Student: Which surface of the target does this nanobody cover? The target is a MoaD/ThiS family protein from a Nitrososphaeria archaeon.

Target sequence: MVSRVLIVQLYGHLRRDASSQYLEIRLGEKKPLIAALNLLPESVRRQILDERGGIRPGFLILVNDVDARTVHGYEVEVSDSDRIVIVPMIHGGGN

Starting nanobody: QVQLQESGGGLEQPGGSLRLSCATSGVTFSLELVGWYRQAPGKQRELVATFFGDGRTKYADFVEGRFTISRDNAKNTVYLQMNGLRPEDTAVYYCHAVFLVPETEEALPYWGQGTQVTVSS

This is the structural model for those sequences.
């Protein structure tokens, strides 16, 4: 059995070189979404999280295909084997 | 601009069938995914099924093979065929569509206004 990891898949400007569009993070245990995002490399984290640790506006974040903001208000936990997709939104997107 | 229109809800007997439709209009971008969600009174909205732009599908465990999600590309419509309906399937069903701009990989997410499904007990 290969080790289970959280997959964080990045789109748009978040993957500047396109050589890899995802990151693997081993959590070890279930964590709140925000805590998991804080484990991202600084260059990515700074684009997604503000100085207070909150998620910046302008991103769609899917946790296992679920729109985390709309369904959970970002109040959701993630674990190894889960998948987070982070996509920049066009200014003024739907909803 | 972009509009999502759900339809096909209604009242059914246990064991019956309904087909929900999620039609999109005003879109020139590629579809990344469409998710059907449902929300019963007093409960959280929950994912039922997802159709991905590459043709893959996924279903919540509670579907137990009773529902099928599909797409008619010519009509820009995603369907949820619901068979073997149960009283616990009673909920408002919402369509969530995400489109991507190919050049920038930026998302355009949209939610429909919902369609009521009621299965008599």
């Amino acid at each position: 059995m290969v080790s289970r990891v959280l997959i964080v898949q990045l789109y748009g400007h978040l993957r500047r070189d396109a050589s890899s569009q995802y990151l693997e993070i081993r959590l070890g245990e279930k964590k709140p979404l925000i805590a998991a995002l804080n484990l991202l490399p600084e260059s990515v984290r700074r684009q997604i999280l503000d100085e207070r640790g909150g998620i910046r506006p302008g991103f769609l974040i899917l946790v296992n295909d679920v729109d985390a903001r709309t369904v959970h208000g970002y109040e959701v936990e993630v674990s190894d084997s889960d998948r987070i997709v982070i996509v920049p939104m066009i200014h003024g997107g739907g909803n | 601009q972009v509009q999502l229109q759900e339809s096909g809800g209604g009242l059914e007997q246990p064991g019956g069938s309904l087909r929900l439709s999620c039609a999109t209009s005003g879109v020139t971008f590629s579809l990344e995914l469409v998710g059907w969600y449902r929300q019963a009174p007093g409960k959280q909205r929950e994912l039922v099924a997802t159709f991905f732009g590459d043709g893959r599908t996924k279903y919540a465990d509670f579907v137990e093979g009773r529902f099928t999600i599909s797409r008619d590309n010519a009509k820009n419509t995603v369907y949820l065929q619901m068979n073997g309906l149960r009283p616990e399937d009673t909920a408002v069903y919402y369509c969530h569509a995400v489109f991507l701009v190919p050049e920038t990989e930026e998302a355009l997410p949209y939610w429909g206004q919902g369609t009521q499904v009621t299965v008599s007990s």

Tutor: Numbering each chain sequentially, the nanobody's CDR3 lies against the target's Tyr11, Arg15, Leu60 and the stretch from Val87 to Ile90. CDR2 and the framework cover the target's Asp65 to Val71. Every structure and binding effect here is computed, not measured.

Student: Would Thr50Gly, Phe52Tyr and Ala107Thr improve the binder? In CDR2, Thr50 grazes target Asp65 and Phe52 rests on it. CDR3's Ala107 touches target Leu60 and Val87, with backbone hydrogen bonds to Pro88 and Ile90.

Tutor: Probably not; it looks far worse, with no reliable docking. Branched threonine may crowd the backbone pairing, but any of the substitutions could be responsible.

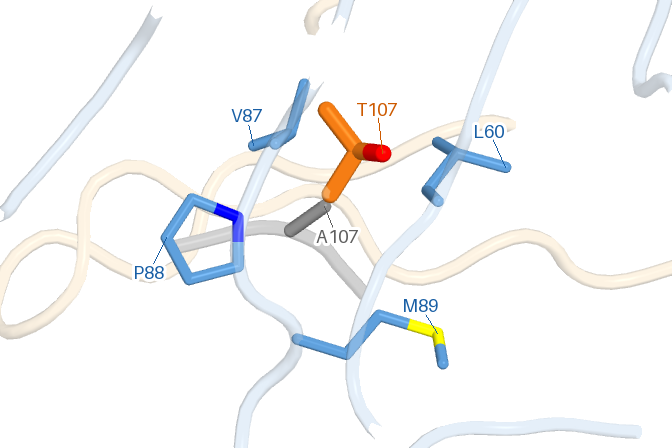
Ala107Thr overlaid on the starting pose near target Leu60, Val87 and Pro88, with the old side chain gray, the new orange and the target blue. Each close-up shows one of several predicted models, with close polar atoms joined by dashes; only those that persist from model to model count as bonds in the text.

Student: I'm worried His96Asn with Glu106Asp might wreck binding. These CDR3 residues touch the target's Asp67 and its Pro88 and Ile90, respectively. Should I be?

Tutor: Yes, binding is predicted to worsen greatly, and the pose is uncertain. Both replacements are smaller and may fall short of their partners.

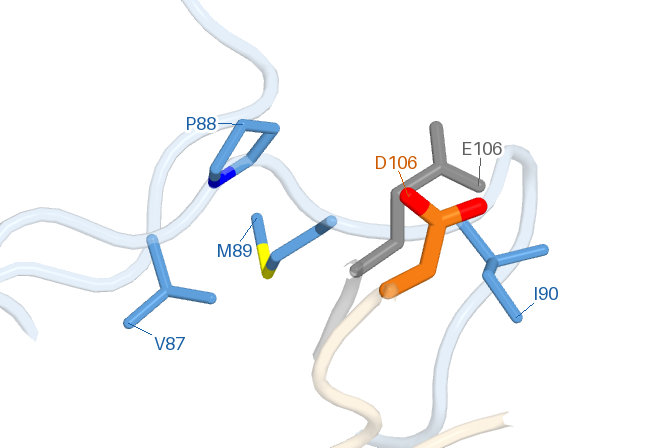
Glu106Asp overlaid on the starting pose, beside target Pro88 and Ile90.

Student: Can I order Val101Trp with Glu105Leu without losing binding? In CDR3, Val101 touches target Ile90. Glu105 lies against target Tyr11, hydrogen-bonds to Gly12's backbone and forms a salt bridge with Arg15.

Tutor: No, binding likely drops, and no dependable pose emerges. Leucine can make neither polar bond, though tryptophan's bulk could also matter.

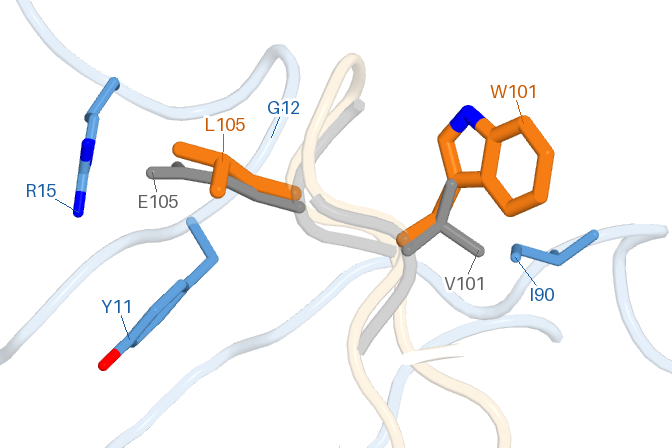
Glu105Leu and Val101Trp with target Tyr11, Gly12, Arg15 and Ile90.

Student: Should Leu100Tyr, Glu105Asp and Tyr110Gln be avoided? Leu100, like Glu105, contacts target Tyr11, while Tyr110, later in CDR3, has no lasting partner.

Tutor: As a set, yes: predicted binding drops steeply, with no settled placement. Aspartate keeps the charge but may be too short to reach both target Gly12 and Arg15. The other substitutions cloud that reading.

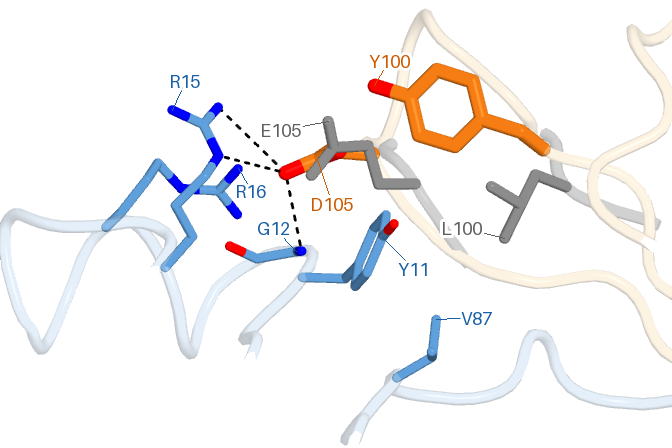
Glu105Asp and Leu100Tyr near target Tyr11, Gly12 and Arg15.

Student: Sort Glu105Tyr alone into stronger, weaker or no change. It replaces the partner of target Tyr11, Gly12 and Arg15.

Tutor: Much weaker, by prediction, and not convincingly docked. This candidate isolates the position, suggesting that a neutral ring cannot replace the carboxylate facing the target's arginine.

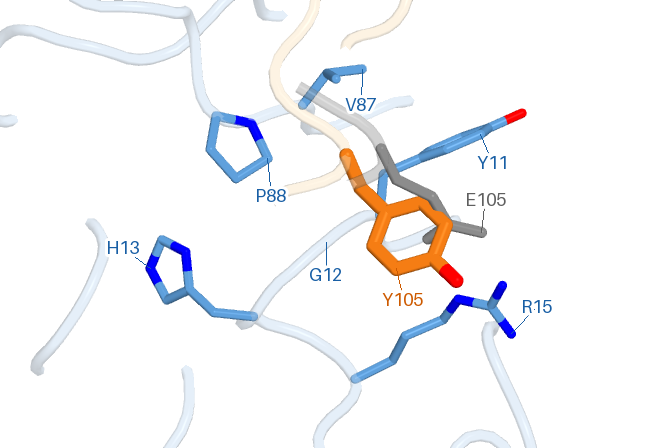
Glu105Tyr overlaid on the starting pose, near target Tyr11, Gly12 and Arg15.

Student: Would Leu100Trp with Thr104His help? Leu100 sits against target Tyr11, and CDR3's Thr104 brushes target Gly12.

Tutor: Probably not; it looks much worse, and its position on the target is unresolved. Two larger side chains may distort the loop.

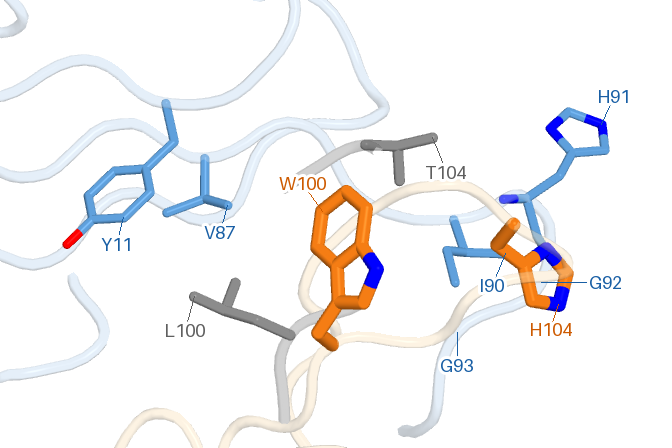
Leu100Trp and Thr104His overlaid on the starting pose, near target Tyr11, Val87 and Ile90.

Student: Should I worry about Val98Ile with Leu100Ser? These CDR3 residues meet target Leu60 and Tyr11, respectively.

Tutor: Yes, binding is predicted to fall sharply, without a trustworthy pose. Serine offers little nonpolar surface to the target's ring. With larger residues also faring badly, leucine may be a good fit, though it is never changed alone.

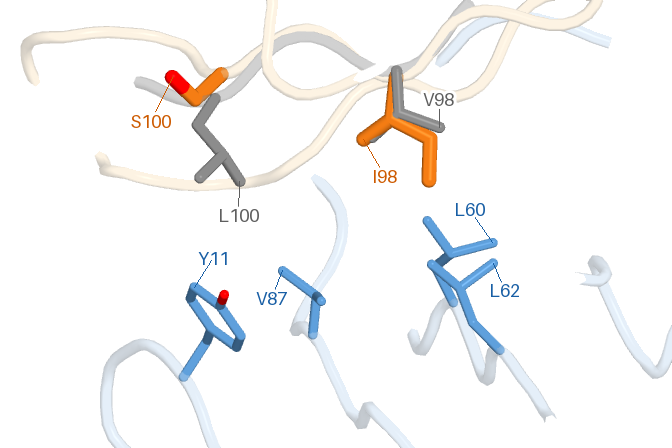
Val98Ile and Leu100Ser overlaid on the starting pose, with target Tyr11, Leu60 and Leu62.

Student: Can I safely order Glu105Trp, given the glutamate's contacts with target Tyr11, Gly12 and Arg15?

Tutor: No, binding likely drops a long way, and the docking is again unclear. Like tyrosine, tryptophan adds bulk and removes the charge, which points to a need for glutamate's polar bonds.

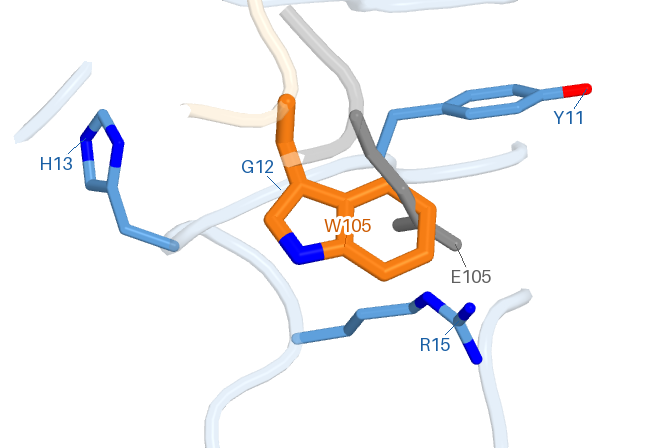
Glu105Trp overlaid on the starting pose, near target Tyr11, Gly12 and Arg15.

Student: Should I avoid Leu33Tyr, Phe52Leu and Tyr110Lys? CDR1's Leu33 skims target Leu62, Phe52 covers target Asp65, and Tyr110 is unengaged.

Tutor: Yes, predicted binding drops. Tyr33 meets target Leu62 more fully, Leu52 still touches Asp65, and Lys110 finds no partner. These contacts don't explain the decline.

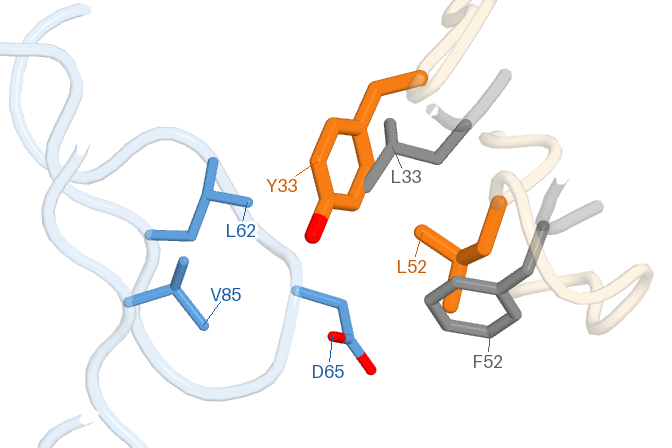
Leu33Tyr and Phe52Leu with target Leu62, Asp65 and Val85.

Student: Stronger, weaker or unchanged for Phe52Met with His96Asn? The original rings rest on target Asp65 and Asp67, respectively.

Tutor: Far weaker in the prediction, with no clear binding arrangement. Flat rings may cover this loop better than their replacements. Both candidates containing His96Asn fare badly, but each carries another substitution.

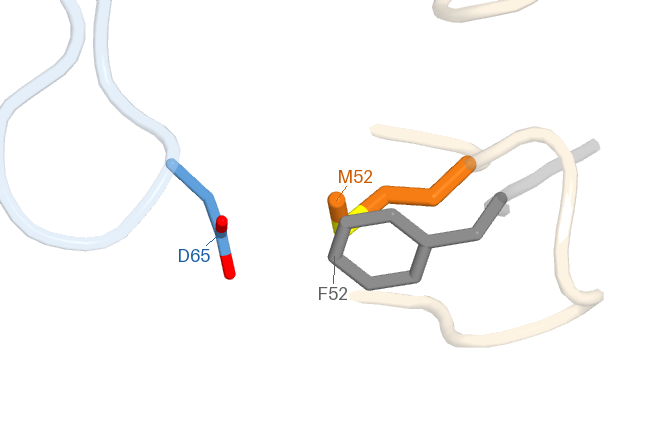
Phe52Met beside target Asp65.

Student: Would Thr104Val make the binder better? The threonine only brushes target Gly12.

Tutor: Probably not; it looks unchanged. Valine has a similar shape and makes the same faint contact, so the hydroxyl seems dispensable. The starting design remains the parent sequence.

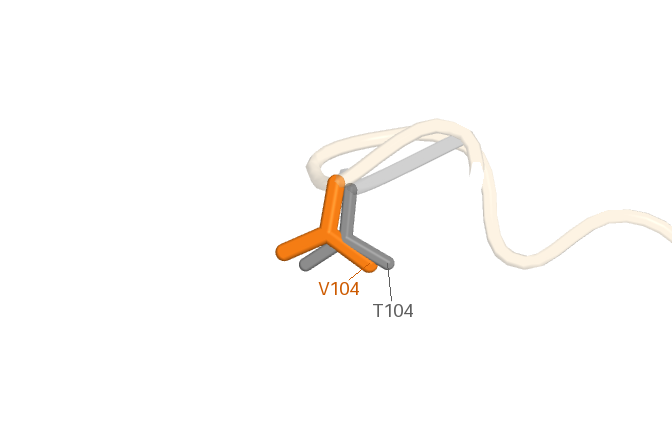
Thr104Val, with no target residue close enough to draw.

Student: Might Val98Ile, Pro109Ser and Tyr110Gly wreck binding? Val98 touches target Leu60, CDR3's Pro109 lies on target Met89, and Tyr110 holds nothing steadily.

Tutor: No, they should enhance it, and this becomes the parent sequence. Ile98 reaches target Leu62 as well as Leu60, Ser109 lightly touches Met89 and Gly94, and Gly110 stays unengaged. The binder's Ala107 loses target Leu60, and its Leu108 loses Ile90. A more flexible loop might help, but the contacts leave the cause open.

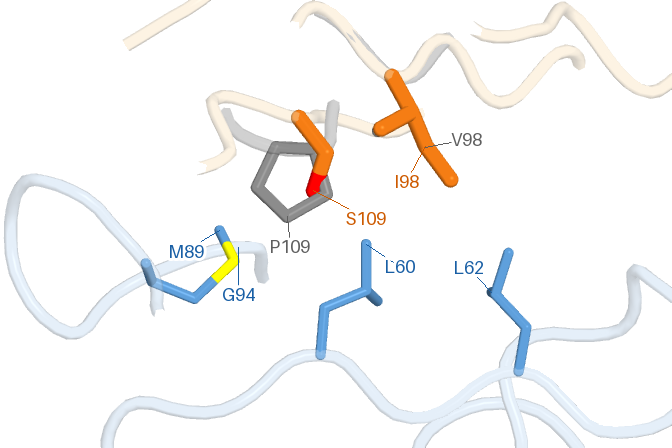
Val98Ile and Pro109Ser with target Leu60, Leu62, Met89 and Gly94.

Student: Can I order Val101Ile with Ala107Gly without losing binding? Val101 contacts target Ile90, while Ala107 touches target Val87 and pairs with the backbone of Pro88 and Ile90.

Tutor: Yes, binding should hold steady, though the parent sequence stays. Ile101 keeps its partner, and Gly107 loses Val87 but keeps the hydrogen bonds. The binder's Gln44 and Leu108 pick up target Val71 and Ile90, respectively. Backbone pairing may matter more than alanine's methyl group.

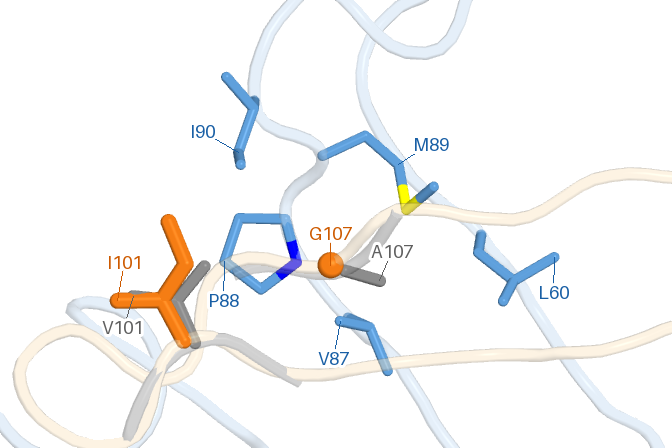
Ala107Gly and Val101Ile with target Val87, Pro88 and Ile90.

Student: Should the reversal Ile98Val be avoided? The isoleucine touches both Leu60 and Leu62 on the target.

Tutor: No, it boosts predicted binding and gives the new parent sequence. Val98 touches only Leu60, while the binder's Leu108 regains target Ile90. The smaller residue may let CDR3 settle better. This also suggests the earlier gain came from Pro109Ser, Tyr110Gly or both.

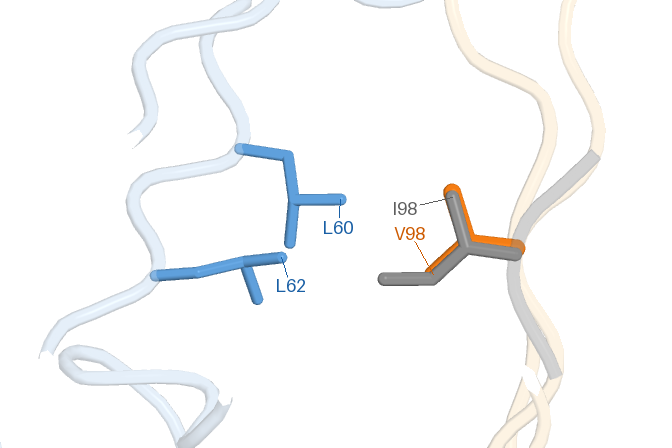
Ile98Val beside target Leu60 and Leu62.

Student: Which bin for Leu33Phe: stronger, weaker or no change? The leucine hardly reaches target Leu62.

Tutor: A weaker binder, as modelled, although Phe33 makes fuller contact with Leu62. Together with the Leu33Tyr candidate, this suggests a ring is too bulky here. More contact need not mean a better fit.

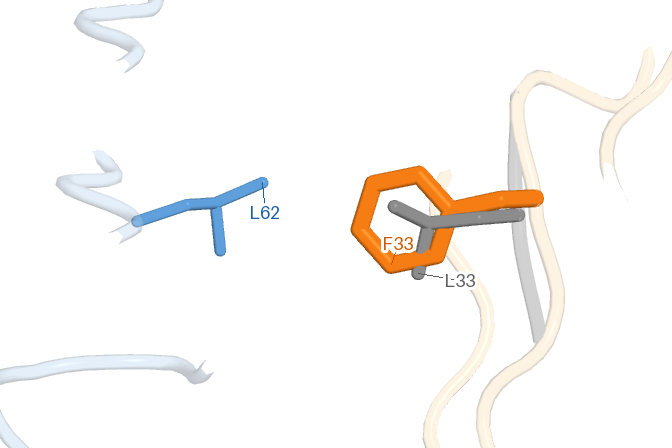
Leu33Phe beside target Leu62.

Student: Would Glu32Met with Gly110Tyr improve things? CDR1's Glu32 initially hydrogen-bonds to target Tyr11 but only grazes it in the parent sequence. Gly110 has no steady contact.

Tutor: Probably, yes, and both are carried forward. Met32 lies against target Tyr11, and the restored Tyr110 against His91. The binder's Leu108 also meets His91, and its Ala107 and Ser109 form backbone hydrogen bonds with it. Methionine plausibly suits the aromatic surface, and serine has the backbone NH that proline lacks. Neither substitution can take sole credit.

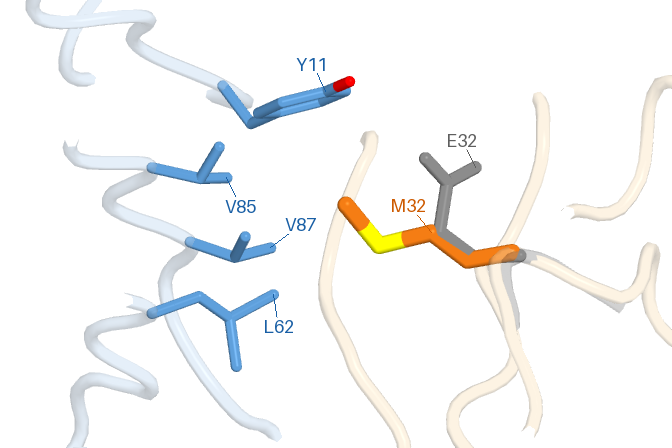
Glu32Met with target Tyr11, Leu62, Val85 and Val87.

Student: Should I worry about Phe29Tyr in CDR1 with Gly53Ser in CDR2? Neither original residue steadily touches the target.

Tutor: Yes, binding is predicted to worsen. The replacements find no partners either, yet the binder's Ala107 loses its backbone bond to target His91. An indirect change in loop shape is possible.

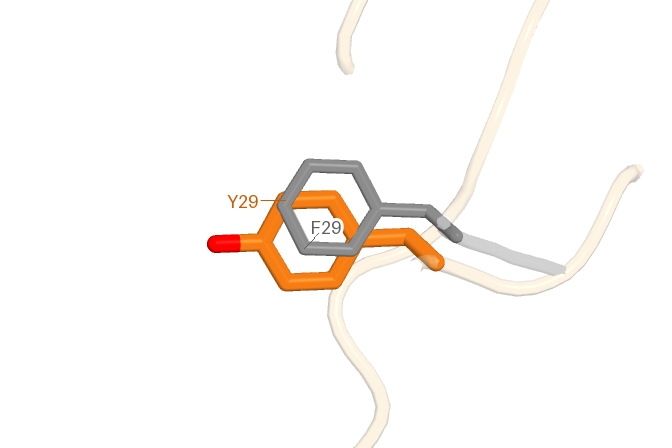
Phe29Tyr, with no target residue close enough to draw.

Student: Can I order Phe52Asn, Lys58Tyr and Ser109Arg without losing binding? Phe52 rests on target Asp65, CDR2's Lys58 forms a salt bridge with it, and Ser109 pairs with the backbone of target His91 and Gly93.

Tutor: No, binding likely drops heavily. Asn52 hydrogen-bonds to target Asp65, the binder's Arg56 takes over that salt bridge, and Tyr58 touches target Val66. Arg109 bridges to target Asp67, hydrogen-bonds to Thr70 and touches Met89, but gives up the backbone pairing. The binder's Tyr37 loses its bonds to the backbone of target Asp65 and Asp67, and His96 loses Asp67. The new side-chain contacts apparently cannot repay those losses.

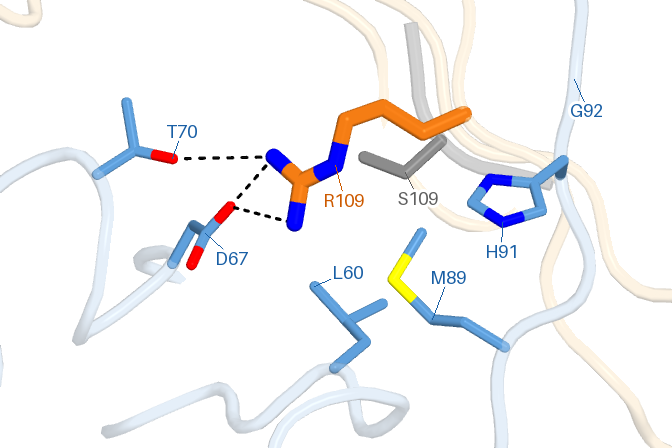
Ser109Arg with target Asp67, Thr70, Met89 and His91.

Student: Which design comes out best overall?

Tutor: The parent sequence left by Glu32Met and Gly110Tyr. It differs from the start only by Glu32Met and Pro109Ser, and is predicted to bind far better, with a confidently modelled interface.

Final nanobody: QVQLQESGGGLEQPGGSLRLSCATSGVTFSLMLVGWYRQAPGKQRELVATFFGDGRTKYADFVEGRFTISRDNAKNTVYLQMNGLRPEDTAVYYCHAVFLVPETEEALSYWGQGTQVTVSS

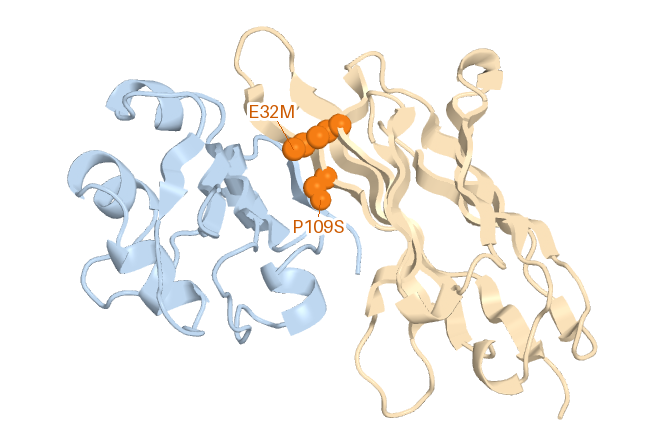
The final complex, with the target pale blue, the binder pale orange and the changed side chains as orange spheres.

Student: So what does this target want from a binder?

Tutor: The predictions favor backbone pairing between CDR3 and the target's Pro88 to Gly93, with a small residue at binder position 107, serine at 109, and Leu108 and Tyr110 against target His91. They favor Glu105 facing target Gly12 and Arg15, nonpolar Met32 and Leu100 around target Tyr11, and compact Val98 on target Leu60.

Along the target's Asp65 to Val71, the favored design keeps Tyr37 for backbone hydrogen bonds, Lys58 for the salt bridge, and Leu47, Phe52, His96 and Trp111 for packing. The evidence for these is less direct, since none is changed alone.

The predictions argue against replacing the binder's Glu105, putting a ring at 33, enlarging Val98, or trading backbone hydrogen bonds for new side-chain contacts.